# A helical minibinder against a bacterial DUF1795 protein

The starting design was a 66-residue minibinder with three helices, and it had no reliably predicted position on its target, a bacterial DUF1795 domain-containing protein. Binding was never measured; every structure and outcome described here was computed.

Target sequence: MKSAARLRSPARGGFFVLALLISVGIAQAQNEPILVPDAVDYQKLLPLLPEAPEGWTAEKAEGSTEDVGGFRITNAHRDYHKGEGDKAPTAAISILDSVANPDYVSATSAAWNDTTETEDGYGKPVTIDGNAGREDYDKPQKHASLWVMVANRYFVQIELQNQDPKELQEWIKRVDLKKLAEIK

Starting binder sequence: MKRKELRKKAMEILKEIINELAKKDGEEKGKLADLFFDALDIAFSAEFIDEEDVEYLKEIYEKVKQ

A model of the two together, with the target as the first chain:
Amino acid sequence: MKSAARLRSPARGGFFVLALLISVGIAQAQNEPILVPDAVDYQKLLPLLPEAPEGWTAEKAEGSTEDVGGFRITNAHRDYHKGEGDKAPTAAISILDSVANPDYVSATSAAWNDTTETEDGYGKPVTIDGNAGREDYDKPQKHASLWVMVANRYFVQIELQNQDPKELQEWIKRVDLKKLAEIK
Amino acid sequence: MKRKELRKKAMEILKEIINELAKKDGEEKGKLADLFFDALDIAFSAEFIDEEDVEYLKEIYEKVKQ
């Protein structure tokens, strides 16, 4: 699995962090589990991870649903690559069900509204099919990232390495966000 | 919720995922590792935690990943 490599290279996503701001902490329903449904089983999320587009290879879609420290957390993830080697274009799609942590949802949505632009890249809010999102691009690292918040619970992340950030829009079209919003 | 409280909560959750990961082997351990990094990515993206926090958590993860 390559999740460590994504964050082991904060320089790849470090611009991403430098561009983000956090505001608004709401969701004081925090101690009421019946106000926040349990995270879905990851197997419901796996079909949303697309097969490889033409010319690409997809690794197996994988996920987990775990009870950790009194929180149920679910993710689904799939890695894609075009060719081999350190400079080959790659993509990763992750879906995280954050129903157990509503503070993440409200704080992240607010943080995404900031716009930054420098010689080294940009970070800006976007809207994808009516869902709040954020696009970030780190030029030196050639790393593009798109986050989309769906149904006030699902974080969808697309990370691209060695691709033009315009490709984020082609990748997100491969994820059926309306179908995701209906999963309970 | 203030930023310091959000960081504290994020760190607690991420450490608890590592603790569960330390108790598992094989495929279950790999799935928890993926979960850990997905949750880590969100916490970092939301600026609940900074680069020093990420490096610290990765060091702990490295000690339990086998």

Each step made one or more replacements in the running best, which at first was the starting design.

## Helix 2 and the target's strands

Step 1, L35→M, was predicted to stabilize the complex with the target. With methionine at this helix 2 position, the binder took up a defined pose in which M35 lay against the target's strand residues S64, E66, I73 and N75. Methionine is longer and more flexible than leucine, which may have let it fit a shallow surface made largely of polar side chains. The variant became the running best.

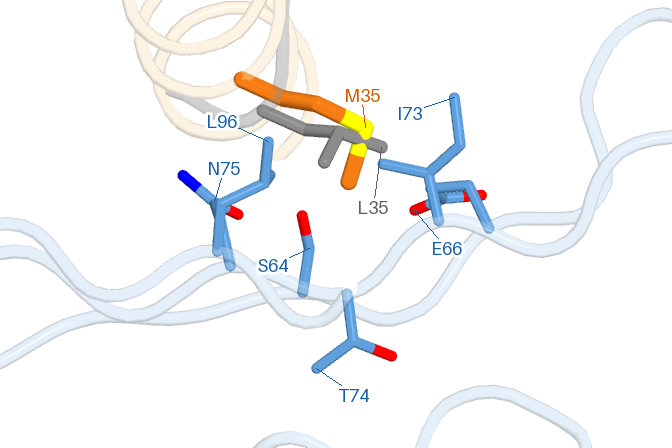
L35→M beside target S64, E66, I73 and N75, with the old side chain in gray, the new one in orange and target residues in blue. Dashes in these pictures mark polar contacts in a single prediction; only those that persist from model to model count as bonds in the text.

In step 2, predicted affinity following I17→M/D41→Y/I42→A decreased relative to the running best. Binder I17 had rested on target V68 and I73, and binder I42 on target L18, L96 and F155, while binder D41 had sat near the similarly charged target E159. The variant had no dependable pose. Trimming I42 to alanine may have cost more than relieving the charge repulsion could repay, but the three replacements were not separated.

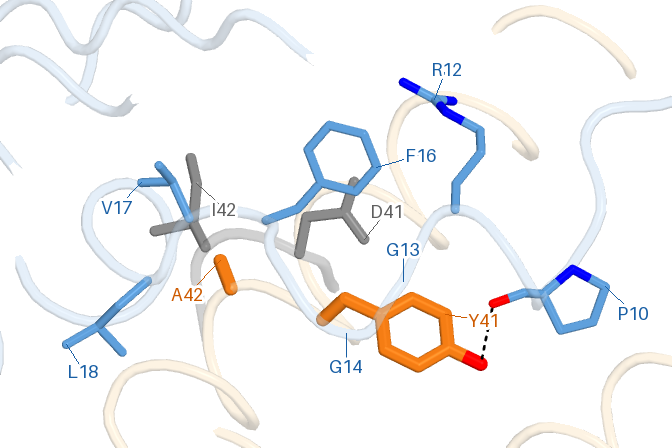
D41→Y and I42→A, shown with target R12, F16, V17 and L18.

As a variant of the running best, M35→D/D38→Q in step 3 was predicted to be a much weaker binder. Binder D38 had formed a salt bridge with target R6 and hydrogen bonds with target N75 and S94. Glutamine removed that charge, while aspartate at 35 put a short acid where methionine had touched target E66 and I73. Either change could have contributed to the loss of a defined pose.

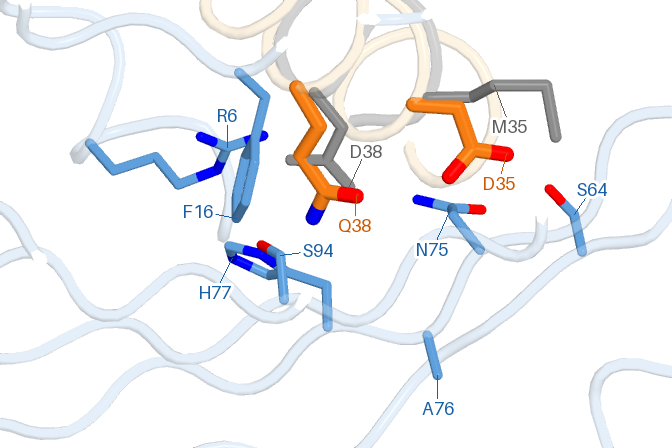
M35→D/D38→Q laid onto the earlier pose, with target R6, S64, N75 and S94.

In step 4, modelled binding by the I42→N variant trailed far behind that of the running best. Isoleucine had sat against target L18, L96 and F155, and with asparagine the binder could no longer be placed with confidence. This replacement came alone, so the loss belonged to position 42. An amide among hydrophobic side chains gives up water without finding good hydrogen-bond partners, which probably explained the result.

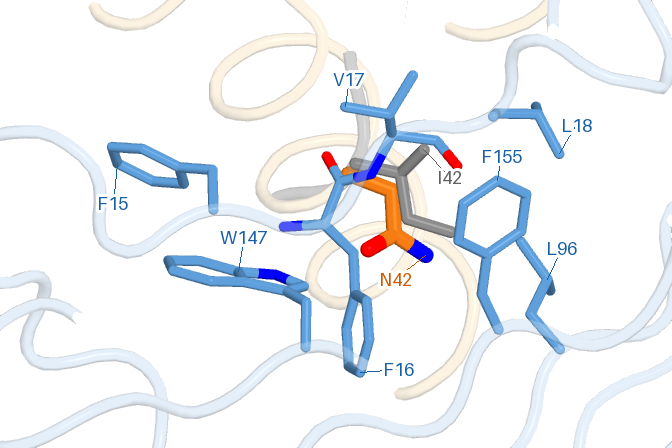
I42→N superimposed on the earlier pose, near target L18, L96, W147 and F155.

The computed outcome of step 5, A39→D/S45→N, was a strongly destabilized complex. Binder A39 had only grazed target L18, whereas binder S45 had fitted against target F16 and W147 and hydrogen-bonded to target W112. No clear pose remained. Asparagine may have been too large for the space between those rings, or the new charge at 39 may have been poorly accommodated.

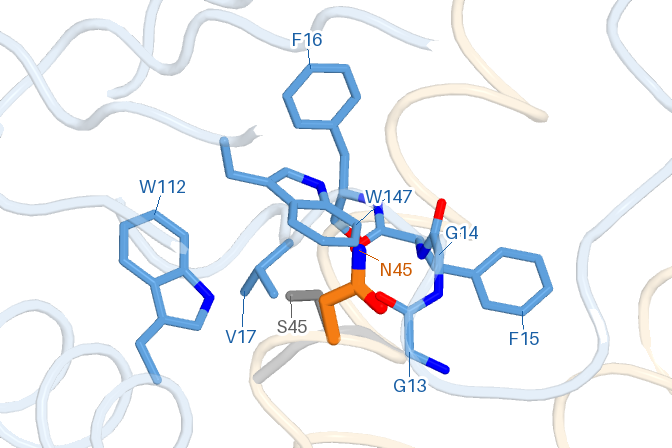
S45→N laid onto the earlier pose, among target F16, W112 and W147.

Predicted affinity fell sharply following E27→G/D41→N/F48→D in step 6. Binder E27 and D41 had been near the target acids E62 and E159, respectively, and the binder's loop residue F48 had leaned on target I22, Y104 and A107. Despite removing those like-charge pairings, the variant found no settled position. Swapping a ring for an acid at 48 plausibly cost hydrophobic contact, and glycine may also have loosened helix 2.

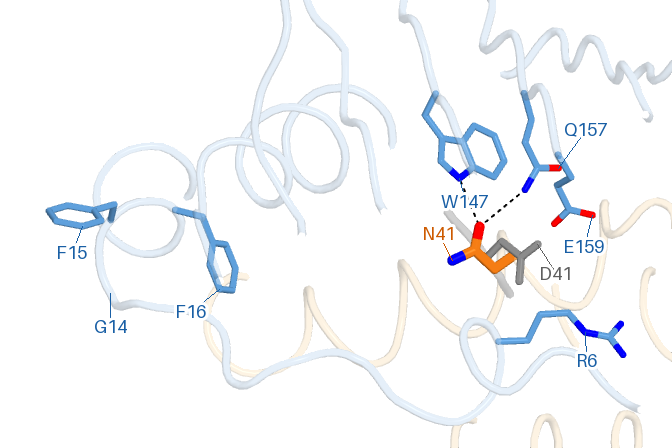
D41→N with target R6, W147, Q157 and E159.

In step 7, K9→W/I42→S was modelled as a far weaker binder than the running best. Binder K9 had touched target I22, and binder I42 had covered the patch around target L96 and F155; the variant's placement was uncertain. The tryptophan's share was unknown, but serine, like alanine and asparagine before it, fitted the inference that position 42 needed a sizeable hydrophobic side chain. The running best still carried only L35→M.

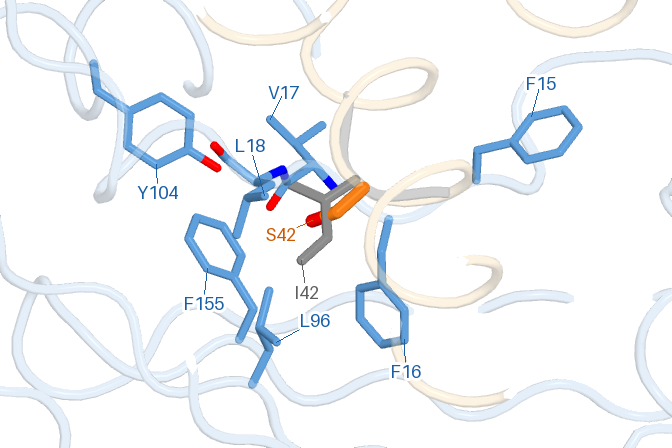
I42→S overlaid on the earlier pose, with target L18, L96, Y104 and F155.

In step 8, predicted binding by the D38→T/E47→Q variant far surpassed that of the running best. Binder T38 gave up the aspartate's links to target R6 and N75, kept a hydrogen bond to target S94, and nestled against target S94 and L96. Binder Q47 stayed on target A111 and added a hydrogen bond to target D114. The pose shifted, bringing binder K9 onto target F71 and Y104, and binder K31 onto target E62.

Threonine offers both a hydroxyl and a methyl group, a plausible match for neighbouring serine and leucine, and glutamine can approach an aspartate that glutamate would repel. Neither replacement was tested alone, and both were carried forward.

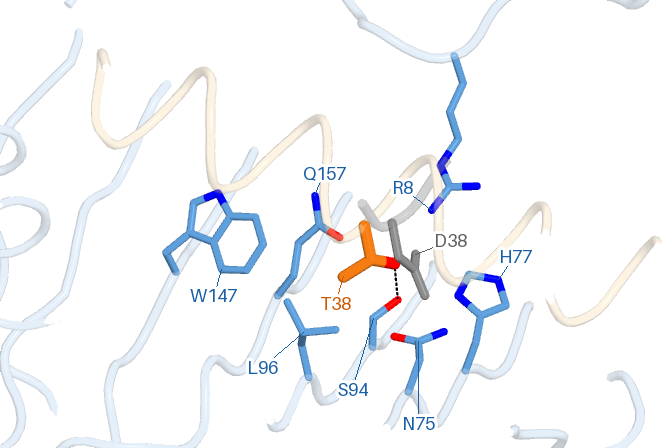
D38→T with target N75, H77, S94 and L96.

## Helix 1 and the loop after helix 2

Step 9, E16→K/Q47→F/E51→V, greatly destabilized the predicted complex. Binder K16 kept the glutamate's contact with target G69 but not with V68. Binder F47 touched target I22 and A111 but lacked the hydrogen bond to D114, and binder V51 merely brushed target F15, where E51 had had no steady partner. In the shifted pose, binder I42 traded target W147 for L96, binder K9 left target F71, and binder K31 reached target S64. The new nonpolar contacts apparently did not make up for those lost, though no single replacement could be blamed.

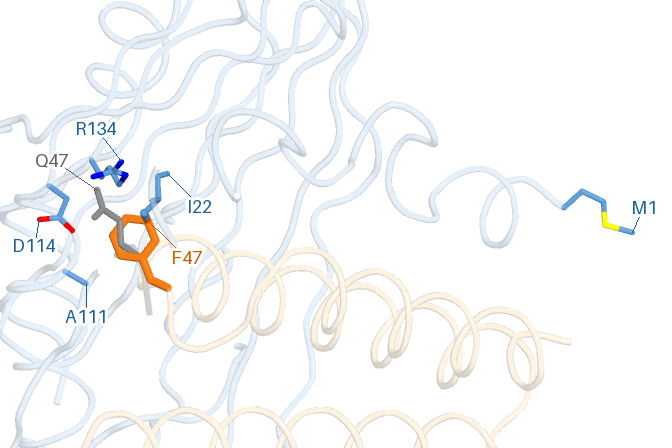
Q47→F with target I22, A111, D114 and R134.

Computed affinity following E12→W in step 10 stayed about level with the running best. Binder E12 had made no lasting contact, and the tryptophan reached target G69 and F71. Binder K31 also gained target S64, but binder K9 lost target F71 and binder E16 lost target V68. The large ring seemed to exchange one set of helix 1 contacts for another, and it was not kept.

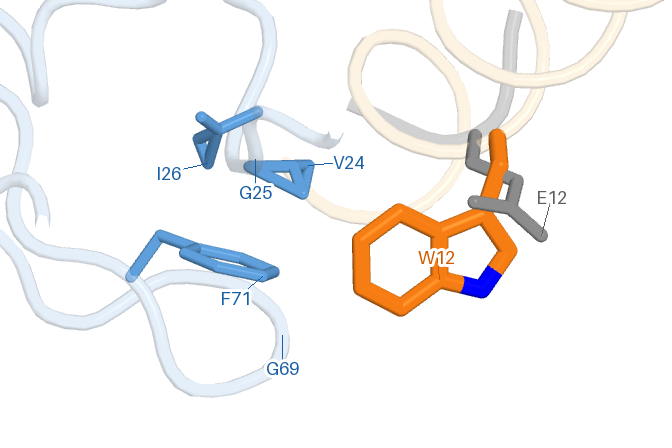
E12→W near target V24, I26, G69 and F71.

Compared with the running best, K9→M/K58→E in step 11 was a weaker binder in the prediction. Binder position 9 went from touching target F71 and Y104 to touching N101 and Y104. On helix 3, binder K58 had hydrogen-bonded to target S9, whereas E58 only skimmed target R12. The pose moved, adding contacts from binder L6, I42 and F48 to target A107, L96 and T108, respectively, while binder Q47 left target A111. The lost hydrogen bond may have mattered, but these mixed changes did not clearly explain the decline.

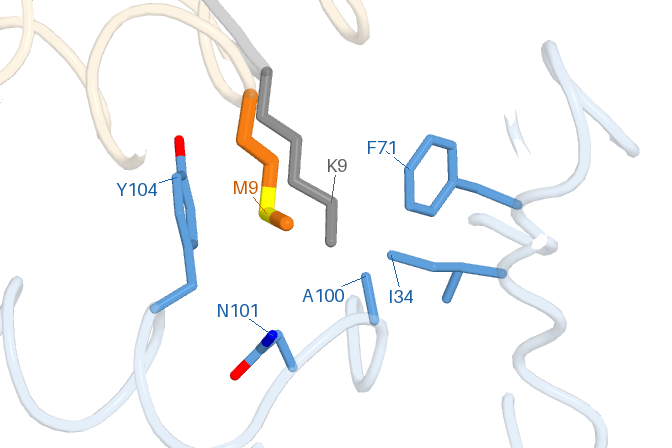
K9→M with target F71, N101 and Y104.

In step 12, modelled binding by the K31→Q/F48→I/K63→E variant surpassed that of the running best. Binder Q31 stayed against target E62 and added a hydrogen bond to it. Binder I48 covered target Y104 and A107 as phenylalanine had, so this patch did not appear to require a ring. Binder position 63 had no steady contact before or after. As the pose adjusted, binder L6 met target D103, and binder K9 left target F71 and Y104. The new hydrogen bond or a closer fit at 48 could have helped, but neither was isolated. All three replacements entered the running best.

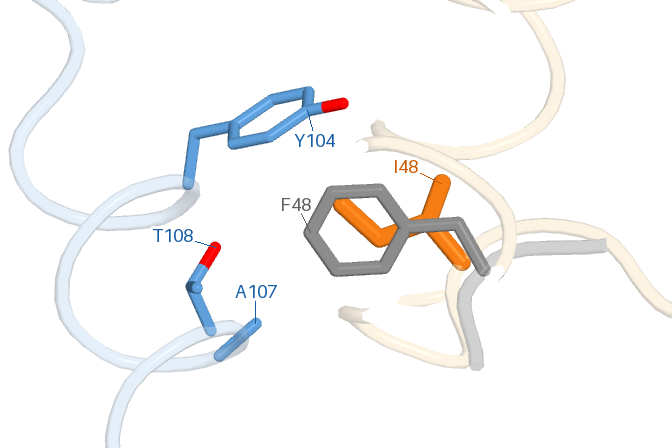
F48→I against target Y104, A107 and T108.

## Along helix 2 to the target's helical patch

The predicted outcome of step 13, M35→E/A46→P, was a severely destabilized complex. Binder M35 had spanned target S64, E66, I73, T74 and N75, and binder A46 had rested on target T108. The variant had no trustworthy pose. Glutamate, like aspartate earlier, would have brought negative charge close to target E66, while proline could have distorted the end of helix 2. Neither acid at 35 was tested alone.

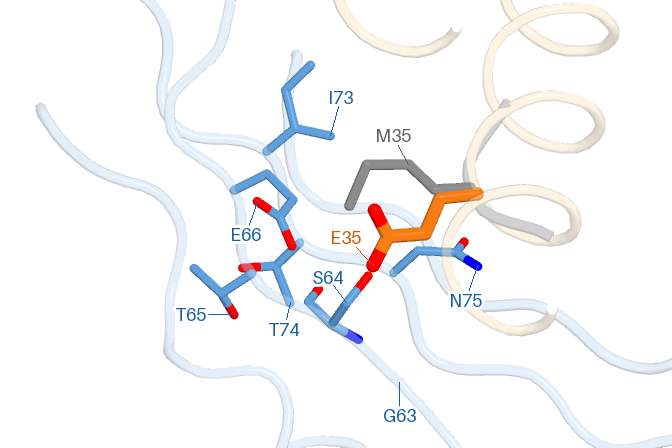
M35→E laid onto the earlier pose, with target S64, E66, I73, T74 and N75.

In step 14, expected affinity following M1→Q/A39→E was roughly maintained. Binder position 1 remained without a steady partner. Binder A39 had scarcely reached target L96, whereas E39 lay against target Y104 and hydrogen-bonded to it. The shifted pose added a salt bridge from binder K9 to target D103 and contacts from binder I17 and T38 to target I73 and N75, respectively, but binder A46 lost target T108. The contacts did not explain why these gains brought no clear benefit, and the running best was retained.

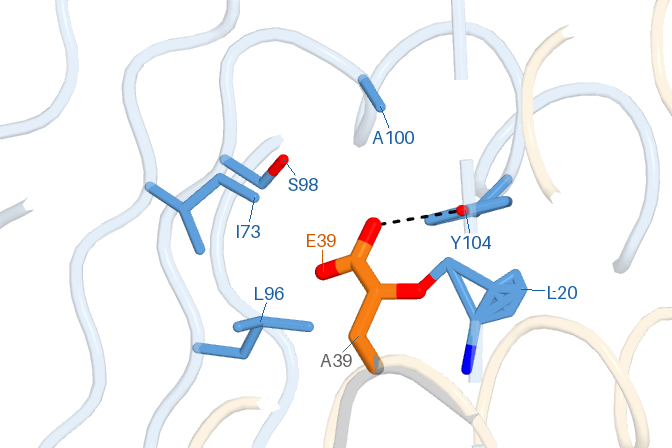
A39→E with target L96, S98 and Y104, with the old binder laid onto the new pose.

As a variant of the running best, D34→S in step 15 was predicted to be about as effective a binder. Both side chains lay against target H77, although the pose moved. That contact therefore did not appear to depend on a negative charge. The replacement was not carried forward.

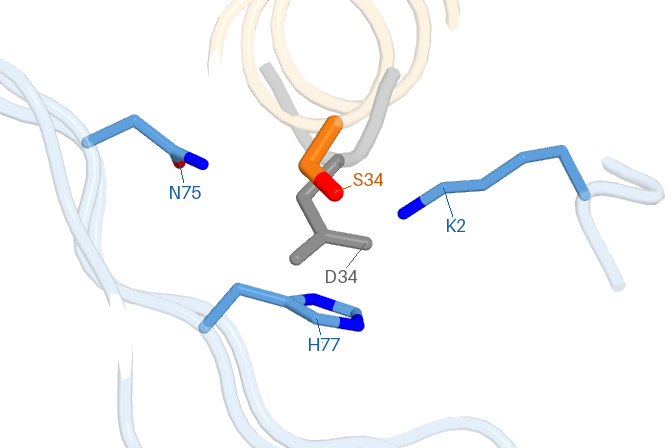
D34→S beside target K2, N75 and H77.

In step 16, computed binding by the I17→H/A46→L/Q47→R variant fell far short of the running best. Binder I17, A46 and Q47 had touched target V68, T108 and A111, respectively, and the variant could not be placed reliably. Histidine made a hydrophobic contact more polar, leucine may have crowded the target's helix, and arginine added length and charge. Any of these could have been responsible.

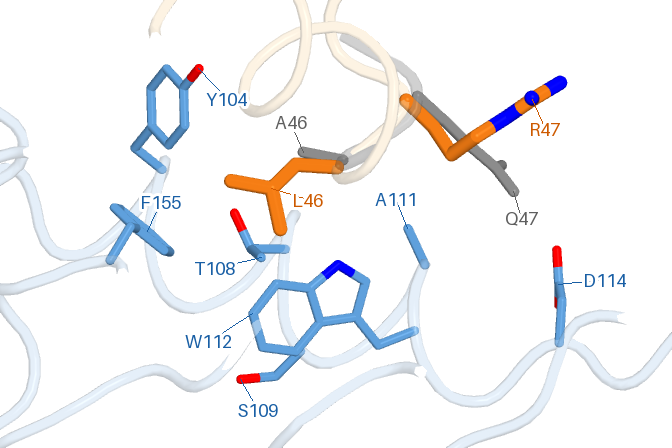
A46→L and Q47→R overlaid on the earlier pose, with target T108, A111, W112 and D114.

## The whole interface

The best design overall came from step 12 and carried K31→Q/L35→M/D38→T/E47→Q/F48→I/K63→E. It was predicted to bind far better than the starting design, with a confidently modelled interface.

Final binder sequence: MKRKELRKKAMEILKEIINELAKKDGEEKGQLADMFFTALDIAFSAQIIDEEDVEYLKEIYEEVKQ

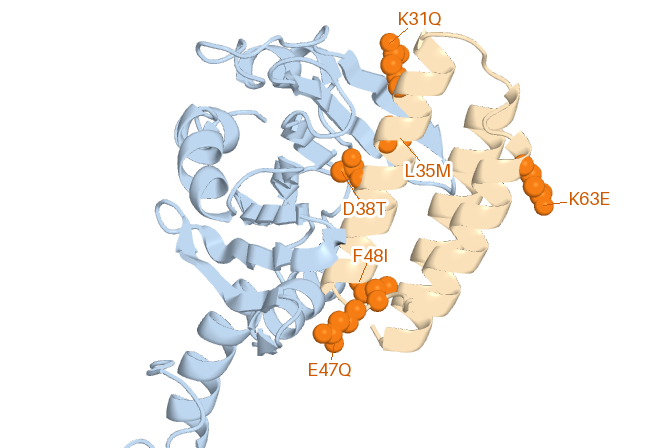
The final complex, with the target in pale blue, the binder in pale orange and side chains that differ from the start as orange spheres.

The predictions favored a binder that laid helix 2 against the target's strands. The clearest evidence, from single replacements, supported a flexible methionine at binder position 35, beside target I73, and a sizeable hydrophobic residue at 42, which ended up against target W147 and F155. The favored design also had small hydroxyl side chains at 38 and 45, hydrogen-bonded to target S94 and W112, neutral amides at 31 and 47, alanine at 46, and a hydrophobic residue at 48 on target Y104 and A107. These preferences rested on combined replacements and were less certain. Helix 1 supported the interface, with binder L6, I13 and I17 on target Y104, F71 and V68.

The predictions disfavored small or polar residues at binder position 42 and, more tentatively, acids at 35 or 48 and proline or added bulk at 46. Extra contacts from positions 12 and 39 brought no clear gain, and removing the like charge at 41 did not rescue variants that also gave up hydrophobic contacts.